The target, a DUF374 domain-containing protein from Pseudomonadota: MDELQAIESISASMRRIFEKVLVATDVKGTSGTCIYASILLQQSLDRFGGCETVVRGGDGLSDGGVRDMVGVWHGHYWVEGVTSSGTPFLADISADQFGWPSVVVLPLAEARSRYVPGNDEPCGQAVEDETRRMVQALET

The starting binder, a nanobody of 116 residues: QLQLVESGGGLVQAGGSMRLSCAASGSISTIIMGWHRQAPGKQRELVAAIFDDGTVYDDSVKGRFTISRDNTKNTVYLQMNSLKVEDTAVYYCARYVVLAGLLDYWGQGTQVTVSS

Co-folded model of the target and the binder:
Amino acid sequence: MDELQAIESISASMRRIFEKVLVATDVKGTSGTCIYASILLQQSLDRFGGCETVVRGGDGLSDGGVRDMVGVWHGHYWVEGVTSSGTPFLADISADQFGWPSVVVLPLAEARSRYVPGNDEPCGQAVEDETRRMVQALET
Amino acid sequence: QLQLVESGGGLVQAGGSMRLSCAASGSISTIIMGWHRQAPGKQRELVAAIFDDGTVYDDSVKGRFTISRDNTKNTVYLQMNSLKVEDTAVYYCARYVVLAGLLDYWGQGTQVTVSS
């Protein structure tokens, strides 16, 4: 659990940065914001958290997703990873739209009651496309 | 083009203090800044990073080093206290592009030498 506290600290910092970006850009779309947030978090945890991470997600229909507080499934993106000691975890900095805390960090097995990953290929393509767009915006 | 200029390095006795400065030439959408160091024969390692309202430190410097920023001067500082001989290294300022690490910006470095 101590290793997850470090991941939670980084995640909370990235949530605050994410909130400032939303204000500055006046972005309203939920799917566009959660993939952005997940990419930002994944990169930050990989670089500063001493862990290996990947963005996962699902469409909330037949291909995974996240369950809200009342049991309804939604399309969403989040981060999964493995700590330096080998503990699998999930992190999500935009879970408040579903009634959960704004920053969620859980052991992966526990998170599976709320988060079911969909197929990796469509998710990976969406992540690559969004990452390219985000990098391109930085270069202008 | 972003430029980073470090200053403040030099020779100091063990137990002493030193403050490094990193002046940035402009602003961009991401504001994560940090310090790395490279000792002779070793790989460059993260020392500290400062986010918008948070900081991260390598375990070897926690409690001794403090990263801070002055947004009006676009300057990041590293206050180094209780210096040890093993802190001897070239210290590099970095501006991280979290989303594309190959696009990180680096200064030329400043030498810190801690004598016993």

The site lies on the target's helices. It offers hydrophobic side chains, including I10, M14, I17, V21, L40, F48 and L138, alongside polar ones such as S13, Y36 and Q43 and the positively charged R16, K20 and R47. Both chains are numbered sequentially, with no antibody numbering scheme. Nothing here is measured in a lab: every structure and every effect on binding is a computed prediction.

Each round edits the template, meaning the best design so far. The first template is the starting nanobody, which cannot be placed reliably on the target.

Round 1. What does F51→Y do in CDR2, the binder's second binding loop?

Result: It is predicted to diminish binding. Tyrosine keeps the aromatic ring and adds a hydroxyl, but neither version settles into a dependable pose, so there are no contacts to explain the loss.

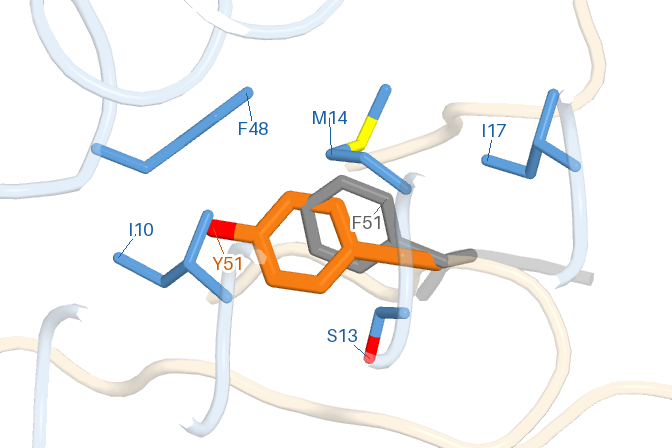
F51→Y with target I10, S13, M14, I17 and F48; in close-ups, the old side chain is gray, the new one orange and the target's residues blue. Here and below, any dashes link polar atoms that lie close in one sampled model; the text follows the consensus of the predictions, so the two can differ.

Round 2. How about a smaller, polar side chain there, F51→N?

Result: The design ranks lower than the template. Asparagine trades the ring for a short amide that can form hydrogen bonds, and the binder's placement stays uncertain.

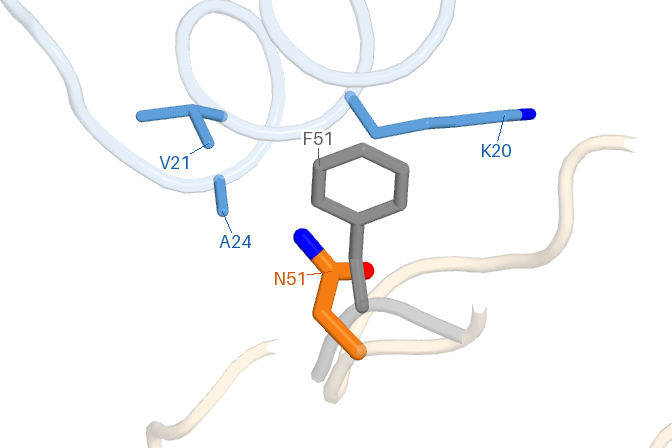
F51→N with target K20, V21 and A24, the old binder overlaid on the new pose.

Round 3. And a positive charge, F51→R?

Result: This is a predicted loss, so F51 stays. Arginine might be unwelcome at a site that already carries positive charges, but with no trustworthy pose that is a guess, and it would not explain the two neutral replacements.

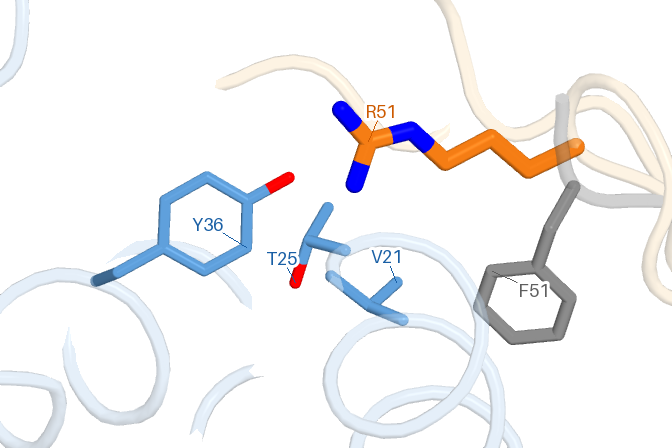
F51→R with target V21, T25 and Y36, the old binder overlaid on the new pose.

Round 4. What happens with D53→G in CDR2, plus L99→G and D104→T in CDR3?

Result: The variant is predicted to bind more weakly. It gives up two negative charges and a hydrophobic side chain, and the glycines may loosen both loops. The pose is still unresolved, and the three effects cannot be separated.

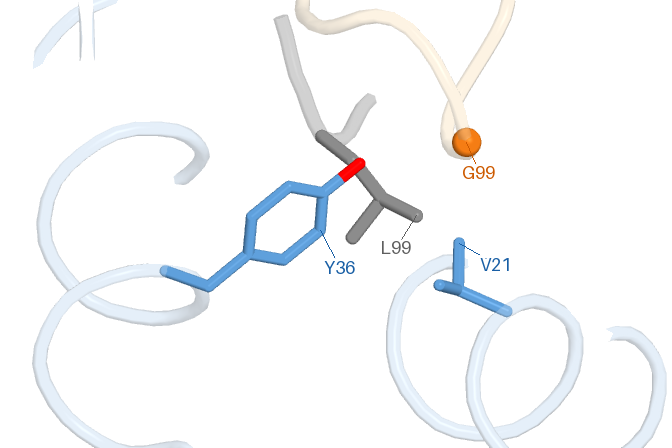
L99→G with target V21 and Y36, the old binder overlaid on the new pose.

Round 5. What comes of swapping a CDR3 leucine for its isomer, L99→I?

Result: The edit is predicted to boost binding greatly, and this design becomes the template. The binder now has a credible pose, in which I99 rests against target L138 and makes a backbone hydrogen bond to target Y36. Isoleucine is the same size as leucine but branches closer to the backbone, which may favor a loop shape that suits this surface.

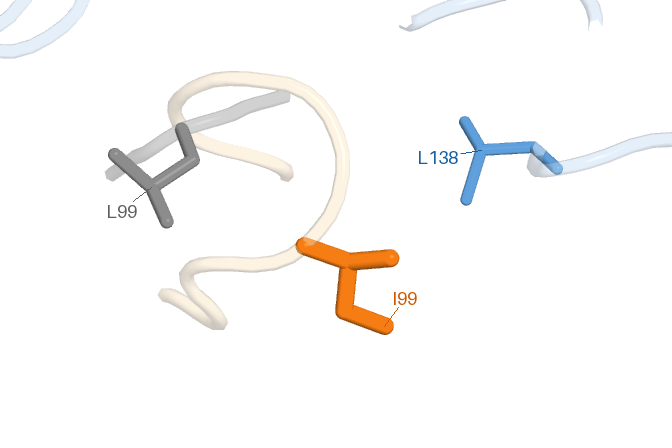
L99→I with target L138, the old binder overlaid on the new pose.

Round 6. How does CDR3 respond to V98→A, I99→G and D104→T?

Result: The design ranks far lower and loses its defined pose. In the template, V98 lies against target I17 and L40, I99 meets target L138, and D104 forms a salt bridge with target R47. The edits trim nonpolar surface, remove a charge and add flexibility all at once, so no single one can take the blame.

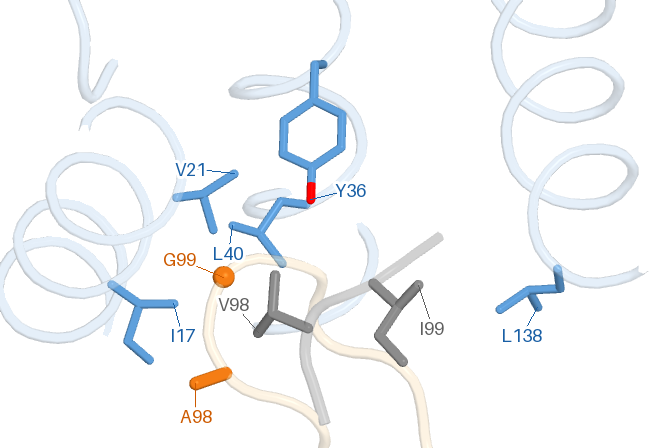
V98→A and I99→G with target I17, V21, Y36, L40 and L138, the variant overlaid on the earlier pose.

Round 7. What about one edit in each loop: T30→V, G54→L and V98→A?

Result: Together they give a predicted gain, and all three enter the template. Neither T30 in CDR1 nor G54 in CDR2 has a lasting contact, whereas V30 leans on target K20 and L54 covers target S9 and I10. Lysine's long carbon stem makes it a reasonable partner for valine.

The smaller A98 keeps target L40 but lets go of I17. Elsewhere, binder L102 picks up target L40 and binder V56 slips off target I10. The added nonpolar contact plausibly outweighs what is lost.

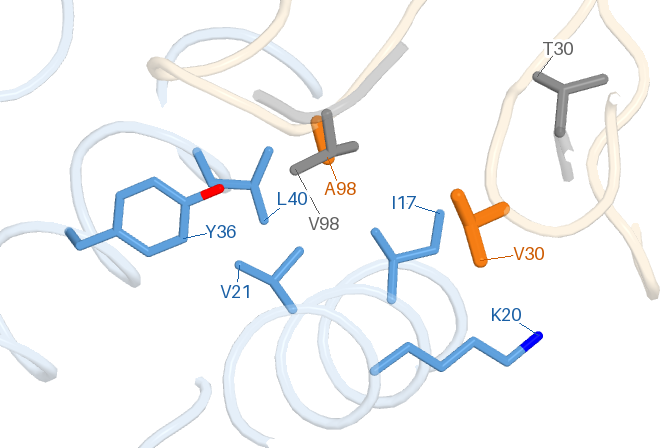
V98→A and T30→V with target I17, K20, V21, Y36 and L40.

Round 8. What do three more polar residues, L54→Q, Y96→K and G101→D, bring?

Result: They bring a large predicted loss, with no reliable pose. Glutamine replaces the leucine that covers target S9 and I10. In CDR3, lysine replaces a ring that lies against target R47 and F48, and its charge may repel that arginine. G101 only grazes target Y36, I39, L40, Q43 and M134, a largely nonpolar setting where aspartate could be costly to bury. Any of these may contribute.

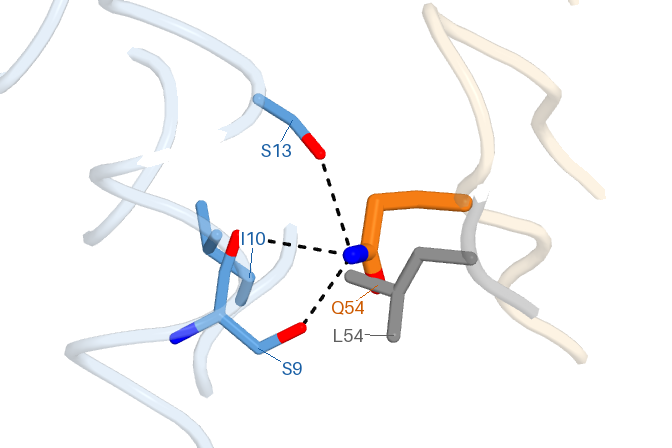
L54→Q with target S9, I10 and S13.

Round 9. How do S29→D and I32→V in CDR1 fare alongside A100→F in CDR3?

Result: The variant is predicted to bind much more weakly, and its pose shifts. S29 has no steady partner, and D29 only brushes target K20. I32 spans target M14, I17 and F48, while the shorter valine keeps just F48. A100 sits against target M134 and L138, but phenylalanine lands on T131 and V135 instead.

Some new contacts form, yet binder I99 leaves target L138, and binder L102 loses both target L40 and its backbone hydrogen bond to Q43. Shrinking one contact residue while enlarging another may tip the binder out of place.

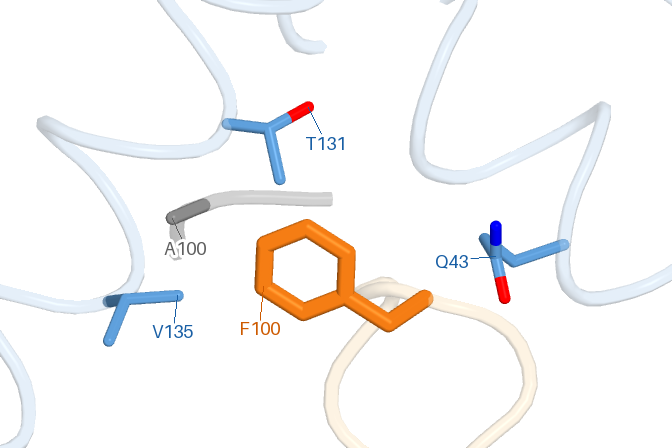
A100→F with target Q43, T131 and V135, the old binder overlaid on the new pose.

Round 10. What follows from A98→G, G101→Y and L102→R, all in CDR3?

Result: The design ranks far lower and can no longer be placed with confidence. The template's L102 nestles among target L40, S44, R47 and F48, with backbone hydrogen bonds to Q43 and R47. Arginine there would put like charges side by side. Tyrosine may also crowd position 101, and G98 gives up the methyl group that touches target L40.

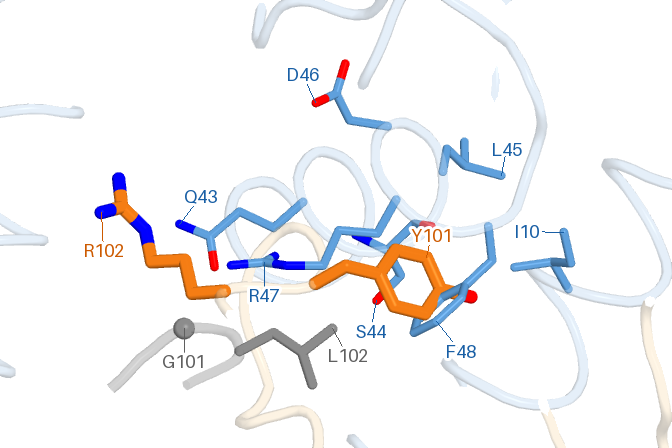
L102→R and G101→Y with target Q43, S44, R47 and F48, the variant overlaid on the earlier pose.

Round 11. What does one extra carbon in CDR2, V56→I, do?

Result: Predicted binding is about unchanged, and the template keeps V56. Valine skims target I10 and F48, while isoleucine makes fuller contact with I10. An added contact does not necessarily make a better design.

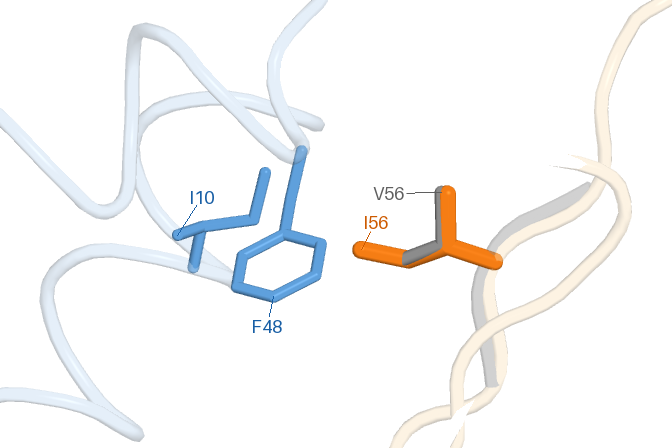
V56→I with target I10 and F48.

Round 12. Where do M33→E, F51→L and V97→L, one per loop, leave the design?

Result: It is predicted to bind more tightly, and all three edits are carried forward. F51 lies against target S13, M14 and F48; L51 keeps F48, reaches I10 and makes a backbone hydrogen bond to S13. In CDR3, L97 reaches target L138, where valine has no steady contact. Position 33 in CDR1 has no lasting partner before or after.

Binder D52 also gains a salt bridge with target R16 and contact with I17, and binder V30 adds target V21. In exchange, A98 loses target L40, L102 loses target F48, and D104 loses its salt bridge to target R47. The benefit may come from this broader resettling, and no one edit can claim it.

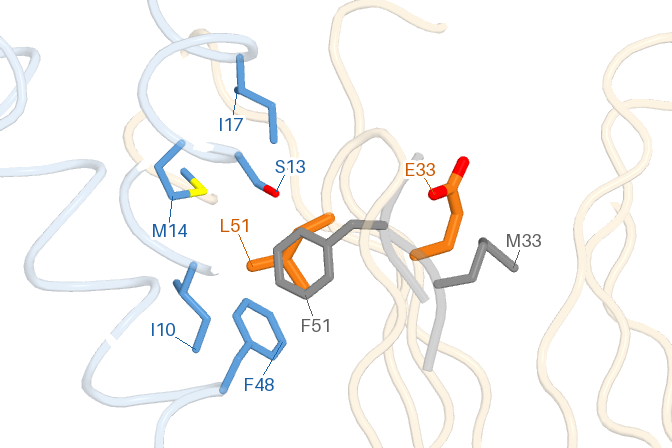
F51→L and M33→E with target I10, S13, M14, I17 and F48.

Round 13. What if L51→F is combined with V56→R and A98→L?

Result: The trio is predicted to diminish binding sharply. Locally the fit looks rich: F51 spreads over target I10, S13, M14, I17, S44 and F48, and R56 hydrogen bonds to the backbone of target F48. But the pose moves. L98 meets target Q43 and S44 in place of A98's backbone hydrogen bond to target Y36, while binder V30 loses target K20 and binder I32 loses target M14 and I17. The bulkier residues seem to make their contacts at CDR1's expense.

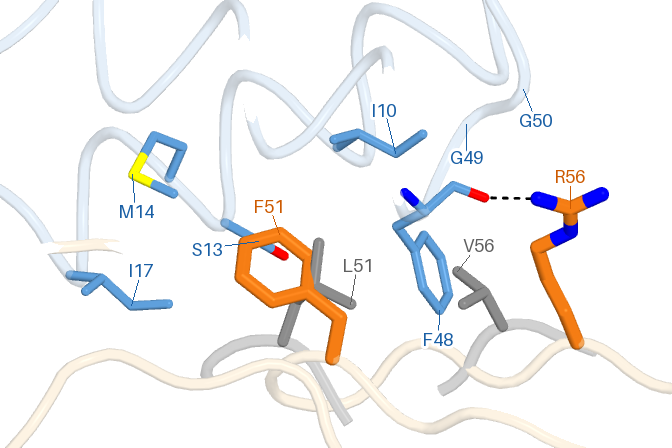
L51→F and V56→R with target I10, S13, M14, I17 and F48.

Round 14. What does G101→K do on its own in CDR3?

Result: It causes a large predicted loss. Glycine lightly touches target I39, L40, Q43, R47 and M134, whereas lysine lies against V135. Binder D104 regains its salt bridge to target R47, and binder V30 loses target K20. These contacts hardly explain so large a drop. Position 101 may need glycine's small size or backbone freedom, which would also fit the losses in the rounds that put aspartate or tyrosine there.

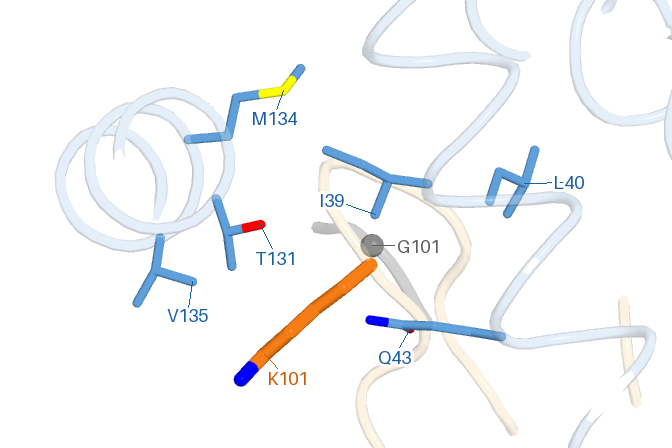
G101→K with target I39, L40, Q43, T131, M134 and V135.

Round 15. How does CDR3 take Y96→G, L97→F and L102→T?

Result: The variant ranks far lower, in an altered pose. F97 keeps target L138 and adds L40, but G96 has nothing to replace tyrosine's contact with target R47 and F48. L102 engages target L40, Q43, S44 and R47, while T102 merely grazes V135. Despite new contacts elsewhere, A98's hydrogen bond to target Y36 and I99's contact with target L138 also go. Losing both side chains near target R47 is a plausible cause.

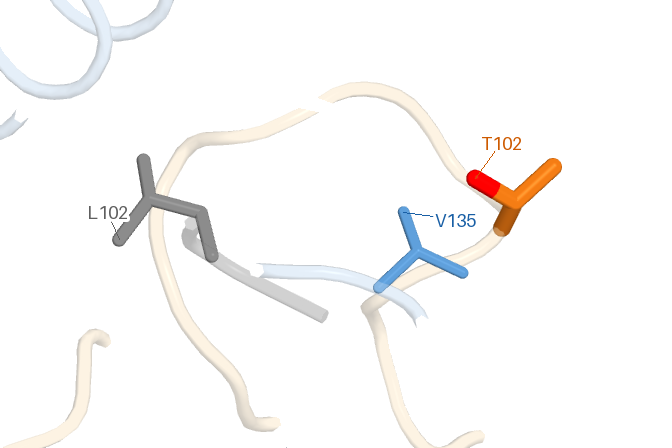
L102→T with target V135, the old binder overlaid on the new pose.

Round 16. What about Y96→V, I99→L and L102→S in the same loop?

Result: This design is predicted to bind far more weakly, and the template stands. V96 scarcely reaches target R47 and loses F48, and S102, like threonine, leaves leucine's partners for a faint touch on target V135. L99 meets target Y36, M134 and L138, where I99 meets V21 and L138. Since leucine still finds partners at 99, suspicion falls on positions 96 and 102, though round 5 suggests that I99→L may cost something too.

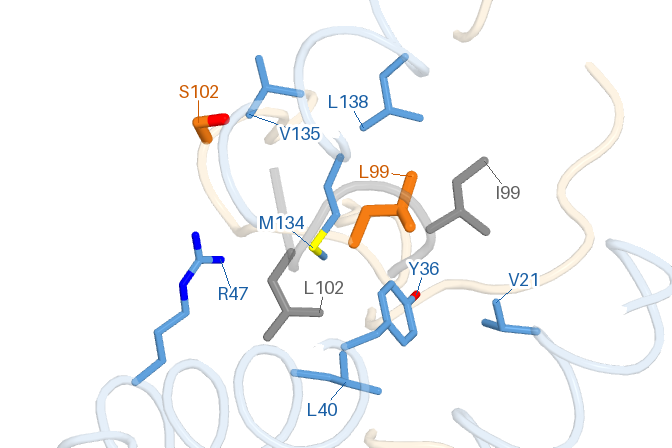
I99→L and L102→S with target V21, Y36, L40, R47, M134, V135 and L138.

The best design overall is the one from round 12: QLQLVESGGGLVQAGGSMRLSCAASGSISVIIEGWHRQAPGKQRELVAAILDDLTVYDDSVKGRFTISRDNTKNTVYLQMNSLKVEDTAVYYCARYLAIAGLLDYWGQGTQVTVSS

It carries T30→V, M33→E, F51→L, G54→L, V97→L, V98→A and L99→I. It ranks far higher than the start and has a confidently predicted interface.

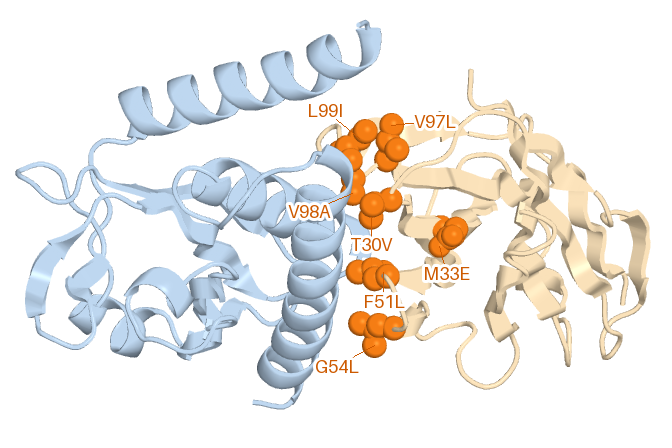
The whole final complex, with the target pale blue, the binder pale orange and the side chains that differ from the start as orange spheres.

So what does this target want? The predictions favor modestly sized hydrophobic side chains across all three loops. In CDR3, the clearest preference is isoleucine at 99, against target V21 and L138, with binder L97 and A100 also gathered around L138. A small A98 offers its backbone to target Y36. Aromatic Y96 lies on target R47 and F48, and L102 on target L40, Q43 and S44, although both are tested only in combined edits.

In CDR1 and CDR2, the favored V30, I32, L51 and L54 cover the target's helical face from S9 to V21, and binder D52 supplies a negative charge for target R16 and K20. Target F48 is a hub, also met by binder I32, A49, L51 and the framework residue L46.

The predictions argue against replacing G101, and against combinations that shrink Y96, make 54 or 102 polar, or put glycine at 99. Added bulk at 98 or 100 also deserves caution: the variants that carry it gain new contacts, but shift the pose and give up established ones.